The target is a helix-turn-helix transcriptional regulator from Hyphomicrobiales.

Target sequence: MINGPQLRSARAWLNLSQDQVAEITGVAKRTIARIEAEATVPHERTLRDIQAALEALGVEFIVEGGVGTGIRIVKNPDR

Starting nanobody, numbered sequentially along the chain: QVQLVESGGGLVQAGGSLRLSCTASGYLLRGFTVAWYRQAPGKERELVAAIDTGGSTNYADSVKGRFTISRDNTKNTVSLQMDSLKPEDTAVYYCNAELKLNGTDDSINFWGQGTQVTVSS

Predicted complex (target, then binder):
Amino acid sequence: MINGPQLRSARAWLNLSQDQVAEITGVAKRTIARIEAEATVPHERTLRDIQAALEALGVEFIVEGGVGTGIRIVKNPDR
Amino acid sequence: QVQLVESGGGLVQAGGSLRLSCTASGYLLRGFTVAWYRQAPGKERELVAAIDTGGSTNYADSVKGRFTISRDNTKNTVSLQMDSLKPEDTAVYYCNAELKLNGTDDSINFWGQGTQVTVSS
Repeated sequence: MINGPQLRSARAWLNLSQDQVAEITGVAKRTIARIEAEATVPHERTLRDIQAALEALGVEFIVEGGVGTGIRIVKNPDR
Repeated sequence: QVQLVESGGGLVQAGGSLRLSCTASGYLLRGFTVAWYRQAPGKERELVAAIDTGGSTNYADSVKGRFTISRDNTKNTVSLQMDSLKPEDTAVYYCNAELKLNGTDDSINFWGQGTQVTVSS
């Protein structure tokens, strides 16, 4: 599952605000902010919804040994 | 990958109506400006209608008063109601979802595969 640093990195790379991530995922902005700050342990479903939306935007989340270690941009949406 | 799916196209007689729908999988359209474009054979793709995240709409002059774009966030859909159709409305209609990048003029765009609308005389 993705972690706070991965979420923050993906959002920054895509140049999106926390509000925009909240809008496209249906997750409350406060929850996005707390996940990025590692101030909460979110439900698995919440992390899946965030991951799915960011993957649709062209992000790959890198997991090694069950730990999120990075991101990669694998699709460049039409810019 | 892009998960925009258009539906509702087809053949209709002049003066008739069609309703196009666009939906996404994996993300919510409410975060996007959604637009319908059309392209007739031998012509450039043109904007038909757009609806932004706040619900404000914009229409091409050629369709004002006949077409209505609307958003239903509970169904994750954007629709284009097309009334009083004319033969010149014949085209492939494309759904576009645009996510404007924060603090920039750049955006990320997703496109559907298109749906054919044919208006016969």

All structures and binding effects here are computed, and only experiments could confirm them.

Problem: Would L99→Y/I108→V, in the binder's CDR3, strengthen its predicted grip?

Solution: No, the predicted grip weakens greatly. Binder L99 rests against target L16 and L57, and I108 against target L57 and P77, but the variant cannot be placed reliably. Tyrosine may crowd this hydrophobic patch, or valine may fall short of it. The starting design remains the running best.

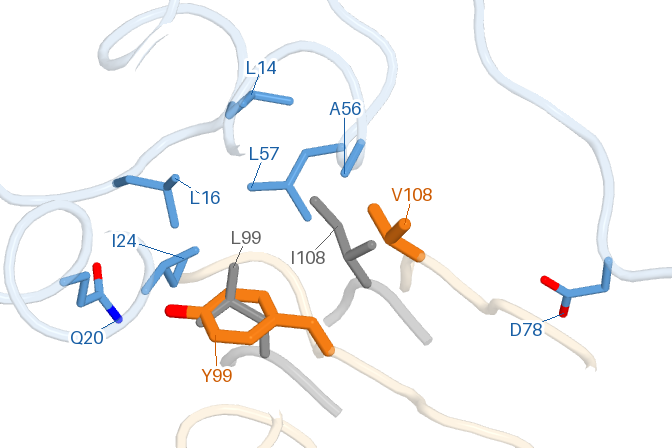
L99→Y/I108→V near target L16, I24 and L57, with old side chains gray, new ones orange and target residues blue. The close-ups each come from a single predicted structure, whose polar contacts are dashed; only those that persist from model to model count as bonds in the text.

Problem: Give a verdict on N102→I/N109→R in CDR3: tighter, looser or the same predicted binding?

Solution: Tighter, in the model. Isoleucine keeps the backbone hydrogen bond to target N15 and extends its contact from L16 alone to the whole N15–S17 loop. R109 gives up asparagine's hydrogen bonds to target D78, and binder I108 leaves target P77. Better coverage of the loop may outweigh these losses. Both edits are carried forward.

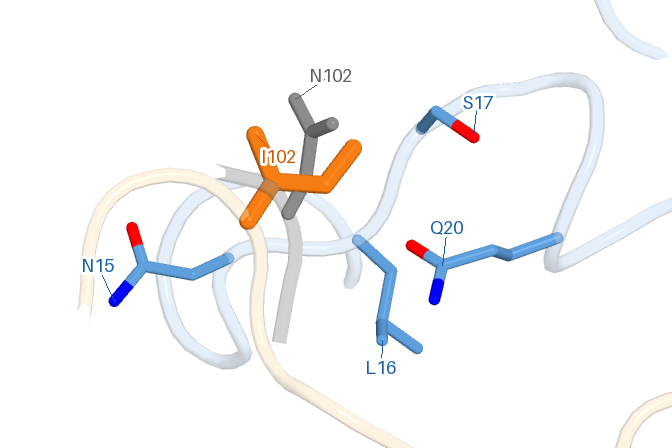
N102→I beside target N15, L16 and S17.

Problem: True or false: compared with the running best, I102→D changes predicted binding very little.

Solution: False; predicted binding deteriorates. Aspartate preserves the backbone bond to target N15 but loses isoleucine's snug fit along N15–S17. This suggests that a nonpolar side chain suits the loop better than a short, charged one. I102 stays.

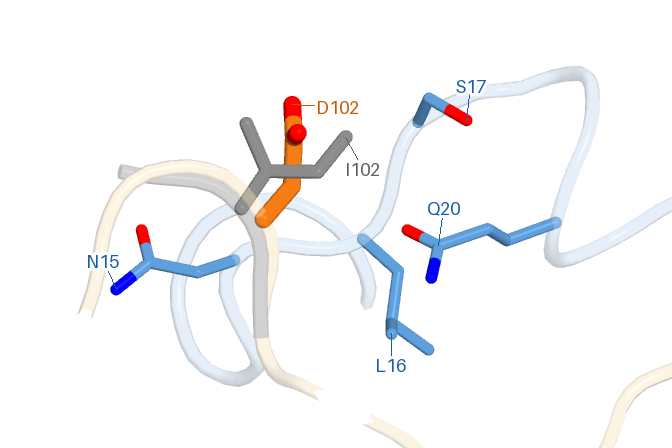
I102→D beside target N15, L16 and S17.

Problem: Would you expect L99→I/D105→S/F110→L, all in CDR3, to destabilise the complex?

Solution: No, the complex is predicted to be more stable. I99 stays against target L16 and trades L57 for Q20, while L110 meets target L57 as phenylalanine did. Position 105 has no lasting contact either way. In CDR1, F32 now reaches target L57, and R30 loses some packing against target E23. The hydrophobic side chains may fit together better, though no single edit can be credited. All three join the running best.

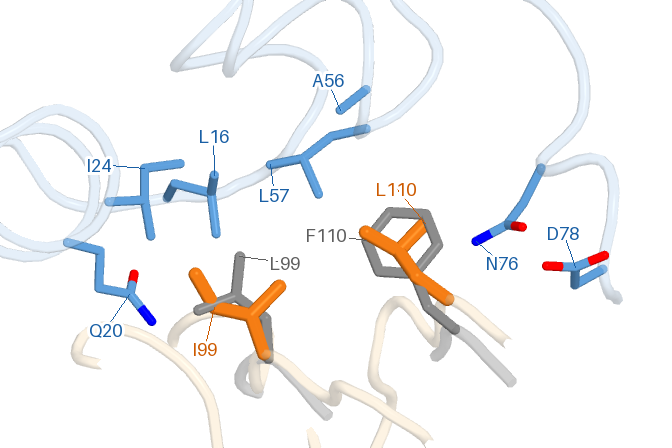
L99→I/F110→L near target L16, Q20 and L57.

Problem: Would Y27→F, in CDR1, strengthen the modelled grip?

Solution: No, predicted binding stays roughly where it was. Either ring lies against A53 and A56 on a target helix, so the hydroxyl appears to add little. Y27 is retained.

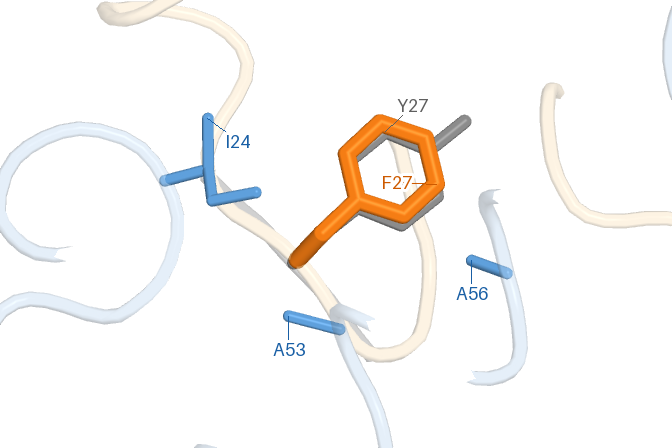
Y27→F beside target A53 and A56.

Problem: Give a verdict on G31→D/F32→Y in CDR1: tighter, looser or the same in the prediction?

Solution: Predicted to be much looser, with no dependable binding arrangement. Binder G31 grazes target E23 and I24, and F32 sits against target I24 and L57. Aspartate could bring a negative charge near E23, and tyrosine a hydroxyl into nonpolar surroundings. Either might be costly, and neither is kept.

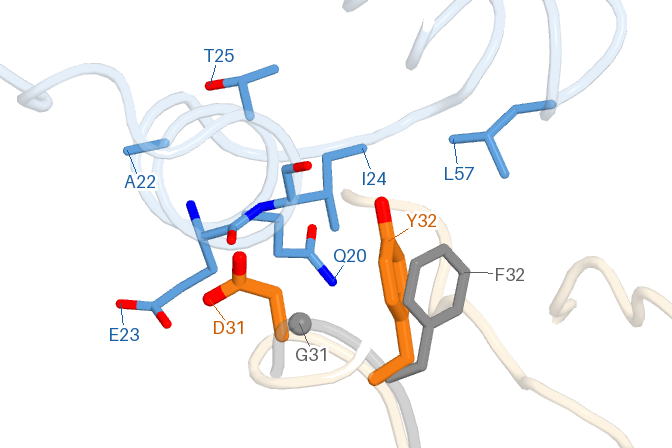
G31→D/F32→Y laid onto the earlier design's pose, near target E23, I24 and L57.

Problem: True or false: compared with the running best, R30→N in CDR1 changes predicted binding very little.

Solution: False; predicted binding deteriorates sharply. Arginine forms both a hydrogen bond to the backbone of target E23 and a salt bridge with its side chain. Neutral asparagine keeps only the hydrogen bond, and binder I108 also loses target L57. The missing charge pair is the likeliest cause, and R30 stays.

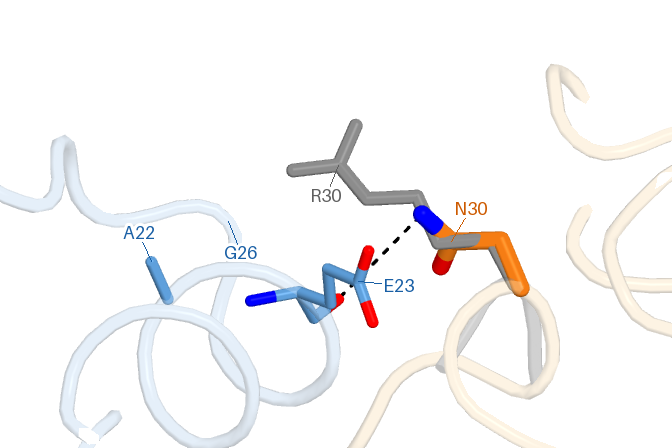
R30→N near target A22 and E23.

Problem: Would you expect G26→L/G31→T/K100→N to destabilise the complex?

Solution: Yes, it is predicted to be strongly destabilised, and the binder finds no settled position. In the running best, binder G26 makes a backbone hydrogen bond with target A53, G31 skims target E23 and I24, and K100's backbone bonds to target Q20. Replacing two glycines may crowd or reshape CDR1, but the edits cannot be judged separately. All are dropped.

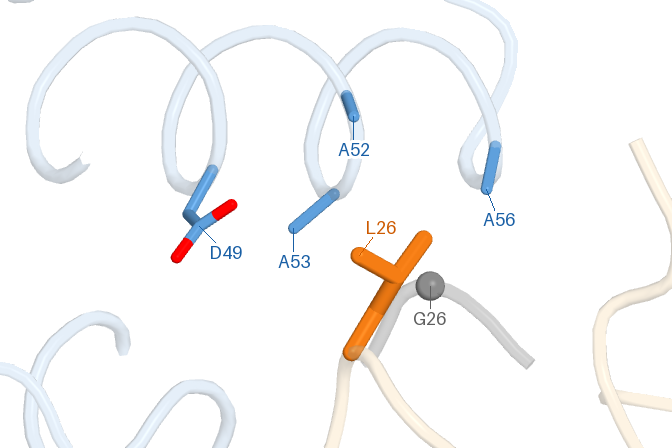
G26→L near target A52, A53 and A56.

Problem: Would G31→V alone strengthen the predicted grip?

Solution: No, the modelled grip is far weaker, and the placement becomes uncertain. Glycine only brushes target E23 and I24, so lost contacts hardly explain this. There may be no room for a side chain, or CDR1 may need a backbone shape that glycine adopts most easily. G31 stays.

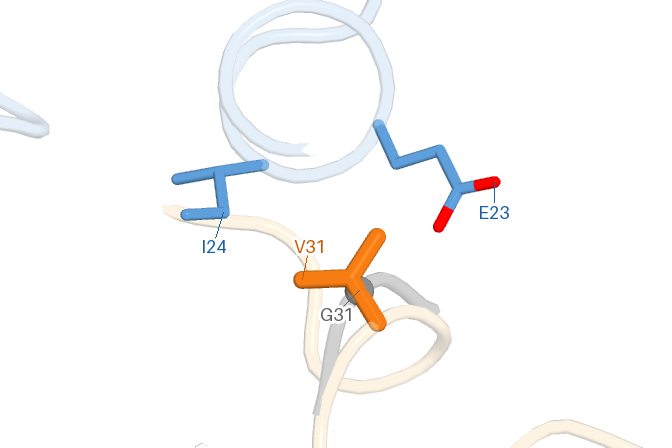
G31→V beside target E23 and I24.

Problem: Give a verdict on L28→I/G31→S/L101→G: tighter, looser or the same computed binding?

Solution: Far looser by prediction, without a trustworthy arrangement. Binder L28 shares a backbone hydrogen bond with target I24 and nestles against I24 and T25, while L101 lightly meets target L14–L16. Losing G31 could suffice, as in the previous round, but branching near the backbone at 28 or extra flexibility at 101 may contribute. The running best is unchanged.

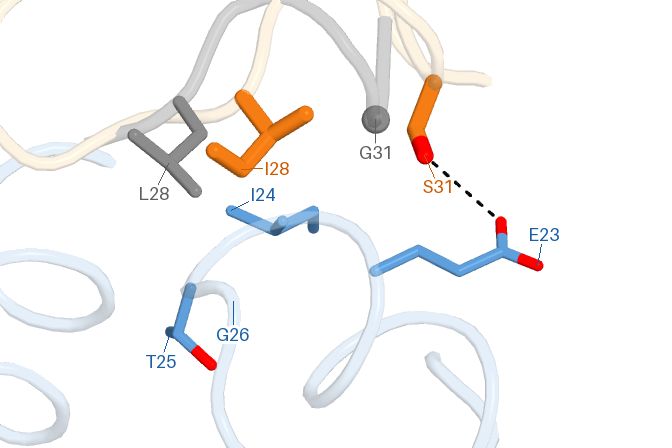
L28→I/G31→S near target E23, I24 and T25.

Problem: True or false: compared with the running best, G26→S/L28→V/I102→G changes predicted binding very little.

Solution: False; predicted binding deteriorates greatly, and no clear docking emerges. The three original residues make backbone hydrogen bonds with target A53, I24 and N15 respectively. Valine and glycine remove nonpolar surface, and serine may strain CDR1, so both loops could be disturbed at once. None is kept.

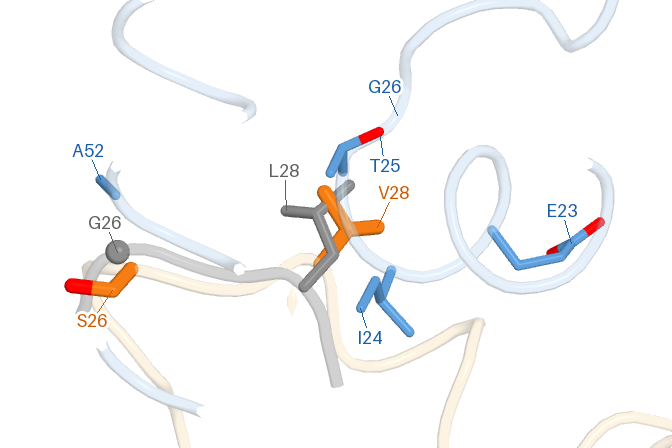
G26→S/L28→V near target I24, T25 and A52.

Problem: Would you expect L101→R, in CDR3, to destabilise the complex?

Solution: No, the model favors a more stable complex. Leucine makes only glancing contact with target L14–L16, whereas arginine hydrogen-bonds to the backbone of L14, at the end of a helix, and lies against N15. A long, polar side chain seems to suit this spot, even though binder I108 loses target L57. R101 is carried forward.

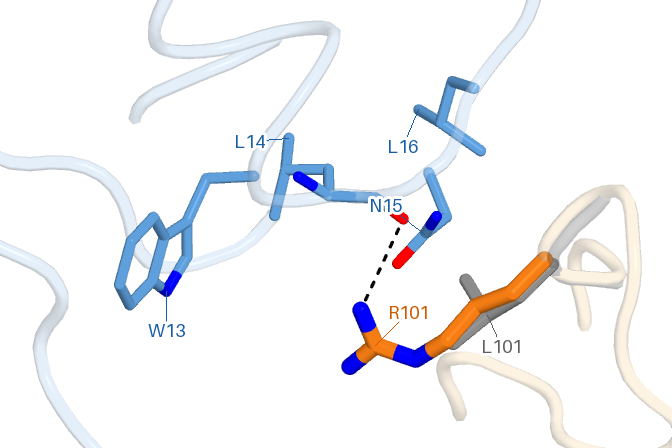
L101→R near target W13, L14 and N15.

Problem: Would R30→Y/G31→W/L110→Y strengthen the predicted grip?

Solution: No, it is predicted to weaken drastically, leaving the binder's position unresolved. Tyrosine at 30 cannot form the salt bridge with target E23, tryptophan replaces the sensitive G31, and Y110 enlarges the residue touching target L57. Earlier rounds make the first two plausible causes, so little can be concluded about Y110. All three are discarded.

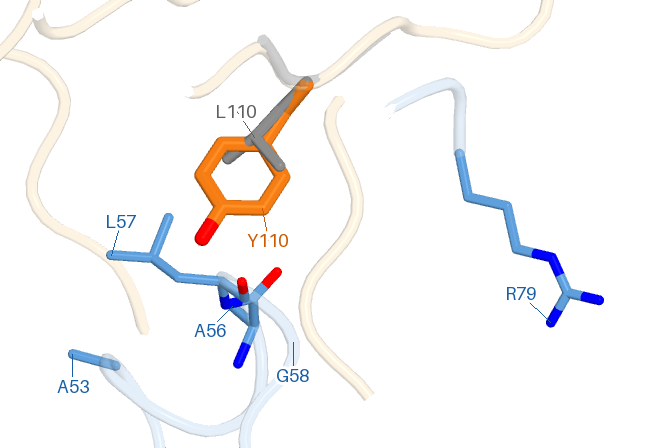
L110→Y laid onto the earlier design's pose, near target A56, L57 and R79.

Problem: Give a verdict on D106→S in CDR3: tighter, looser or the same predicted binding?

Solution: About the same in the model. Neither residue holds a persistent contact with the target, which probably explains why removing the charge matters little. D106 stays.

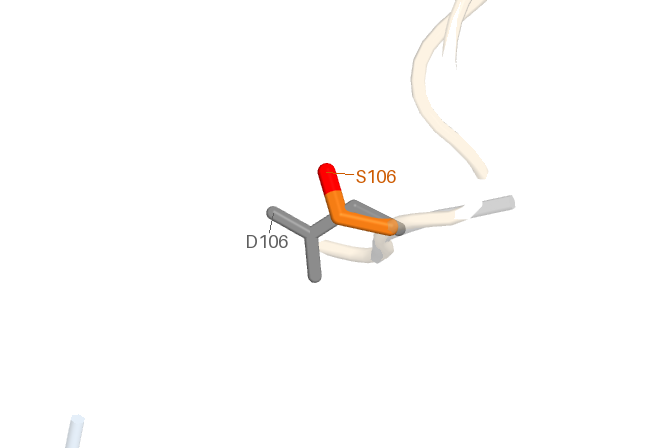
D106→S, with no target residue close enough to be drawn.

Problem: True or false: compared with the running best, D106→S/R109→N changes predicted binding very little.

Solution: True, as computed. Neither position engages the target consistently, before or after, and restoring N109 does not restore its original bonds to target D78. This supports I102 as the source of the second round's gain. The running best stands.

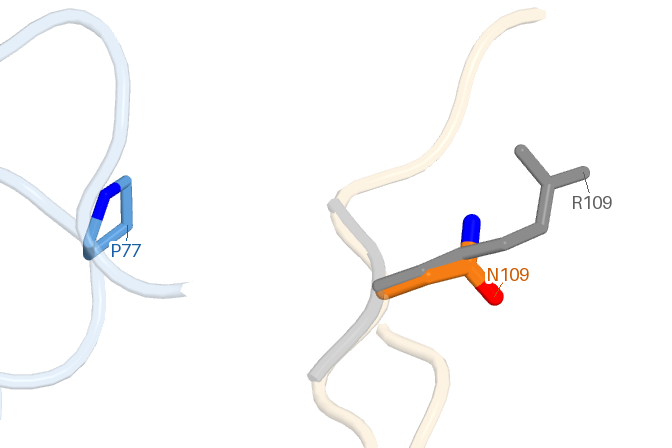
R109→N near target P77.

Problem: Would you expect L28→F/R101→S to destabilise the complex?

Solution: Yes, it is predicted to be less stable. F28 keeps leucine's contacts with target I24 and T25 and adds the target's G26. S101 still bonds to the backbone of target L14 but no longer lies against N15. That loss may matter, or the ring may fit less comfortably; the pair does not reveal which. Neither edit is kept.

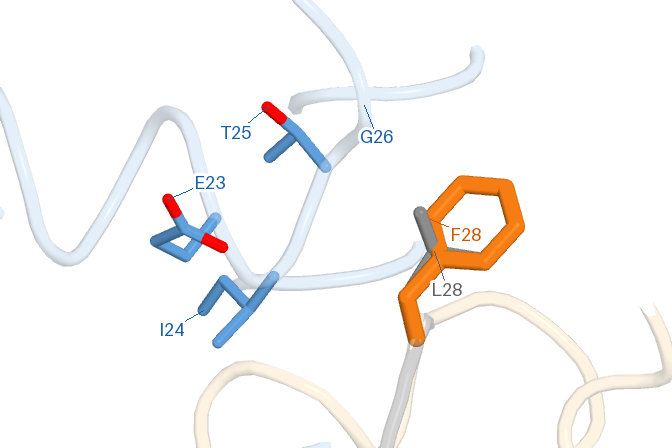
L28→F beside target I24, T25 and G26.

The best design overall carries L99→I/L101→R/N102→I/D105→S/N109→R/F110→L. It is predicted to bind far better than the start, with a confidently modelled interface.

Final sequence: QVQLVESGGGLVQAGGSLRLSCTASGYLLRGFTVAWYRQAPGKERELVAAIDTGGSTNYADSVKGRFTISRDNTKNTVSLQMDSLKPEDTAVYYCNAEIKRIGTSDSIRLWGQGTQVTVSS

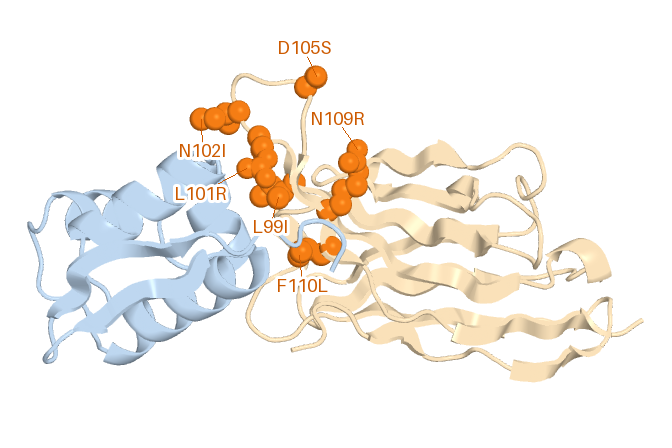
The whole final complex, with the target pale blue, the binder pale orange and side chains that differ from the start as orange spheres.

In CDR1, the predictions favor the starting residues. Arginine at 30 pairs with target E23, and glycine belongs at 31. An aromatic ring at 27, tyrosine or phenylalanine, covers target A53 and A56. Binder G26 and L28 supply backbone bonds to target A53 and I24, and F32 spans target I24 and L57, although these three were only edited in combinations.

In CDR3, the predictions favor a nonpolar isoleucine at 102 along target N15–S17 and a long, hydrogen-bonding arginine at 101 beside target L14 and N15. Aliphatic residues at 99, 108 and 110 meet target L16, L14 and L57 respectively, while K100's backbone bonds to target Q20 and framework W111 touches target D78. Binder positions 105, 106 and 109 make no stable contact and appear more forgiving. The predictions argue against losing the positive charge at 30, adding a side chain at 31 or placing aspartate at 102, and they suggest caution with tyrosine at 32 or 99, next to the target's hydrophobic patch.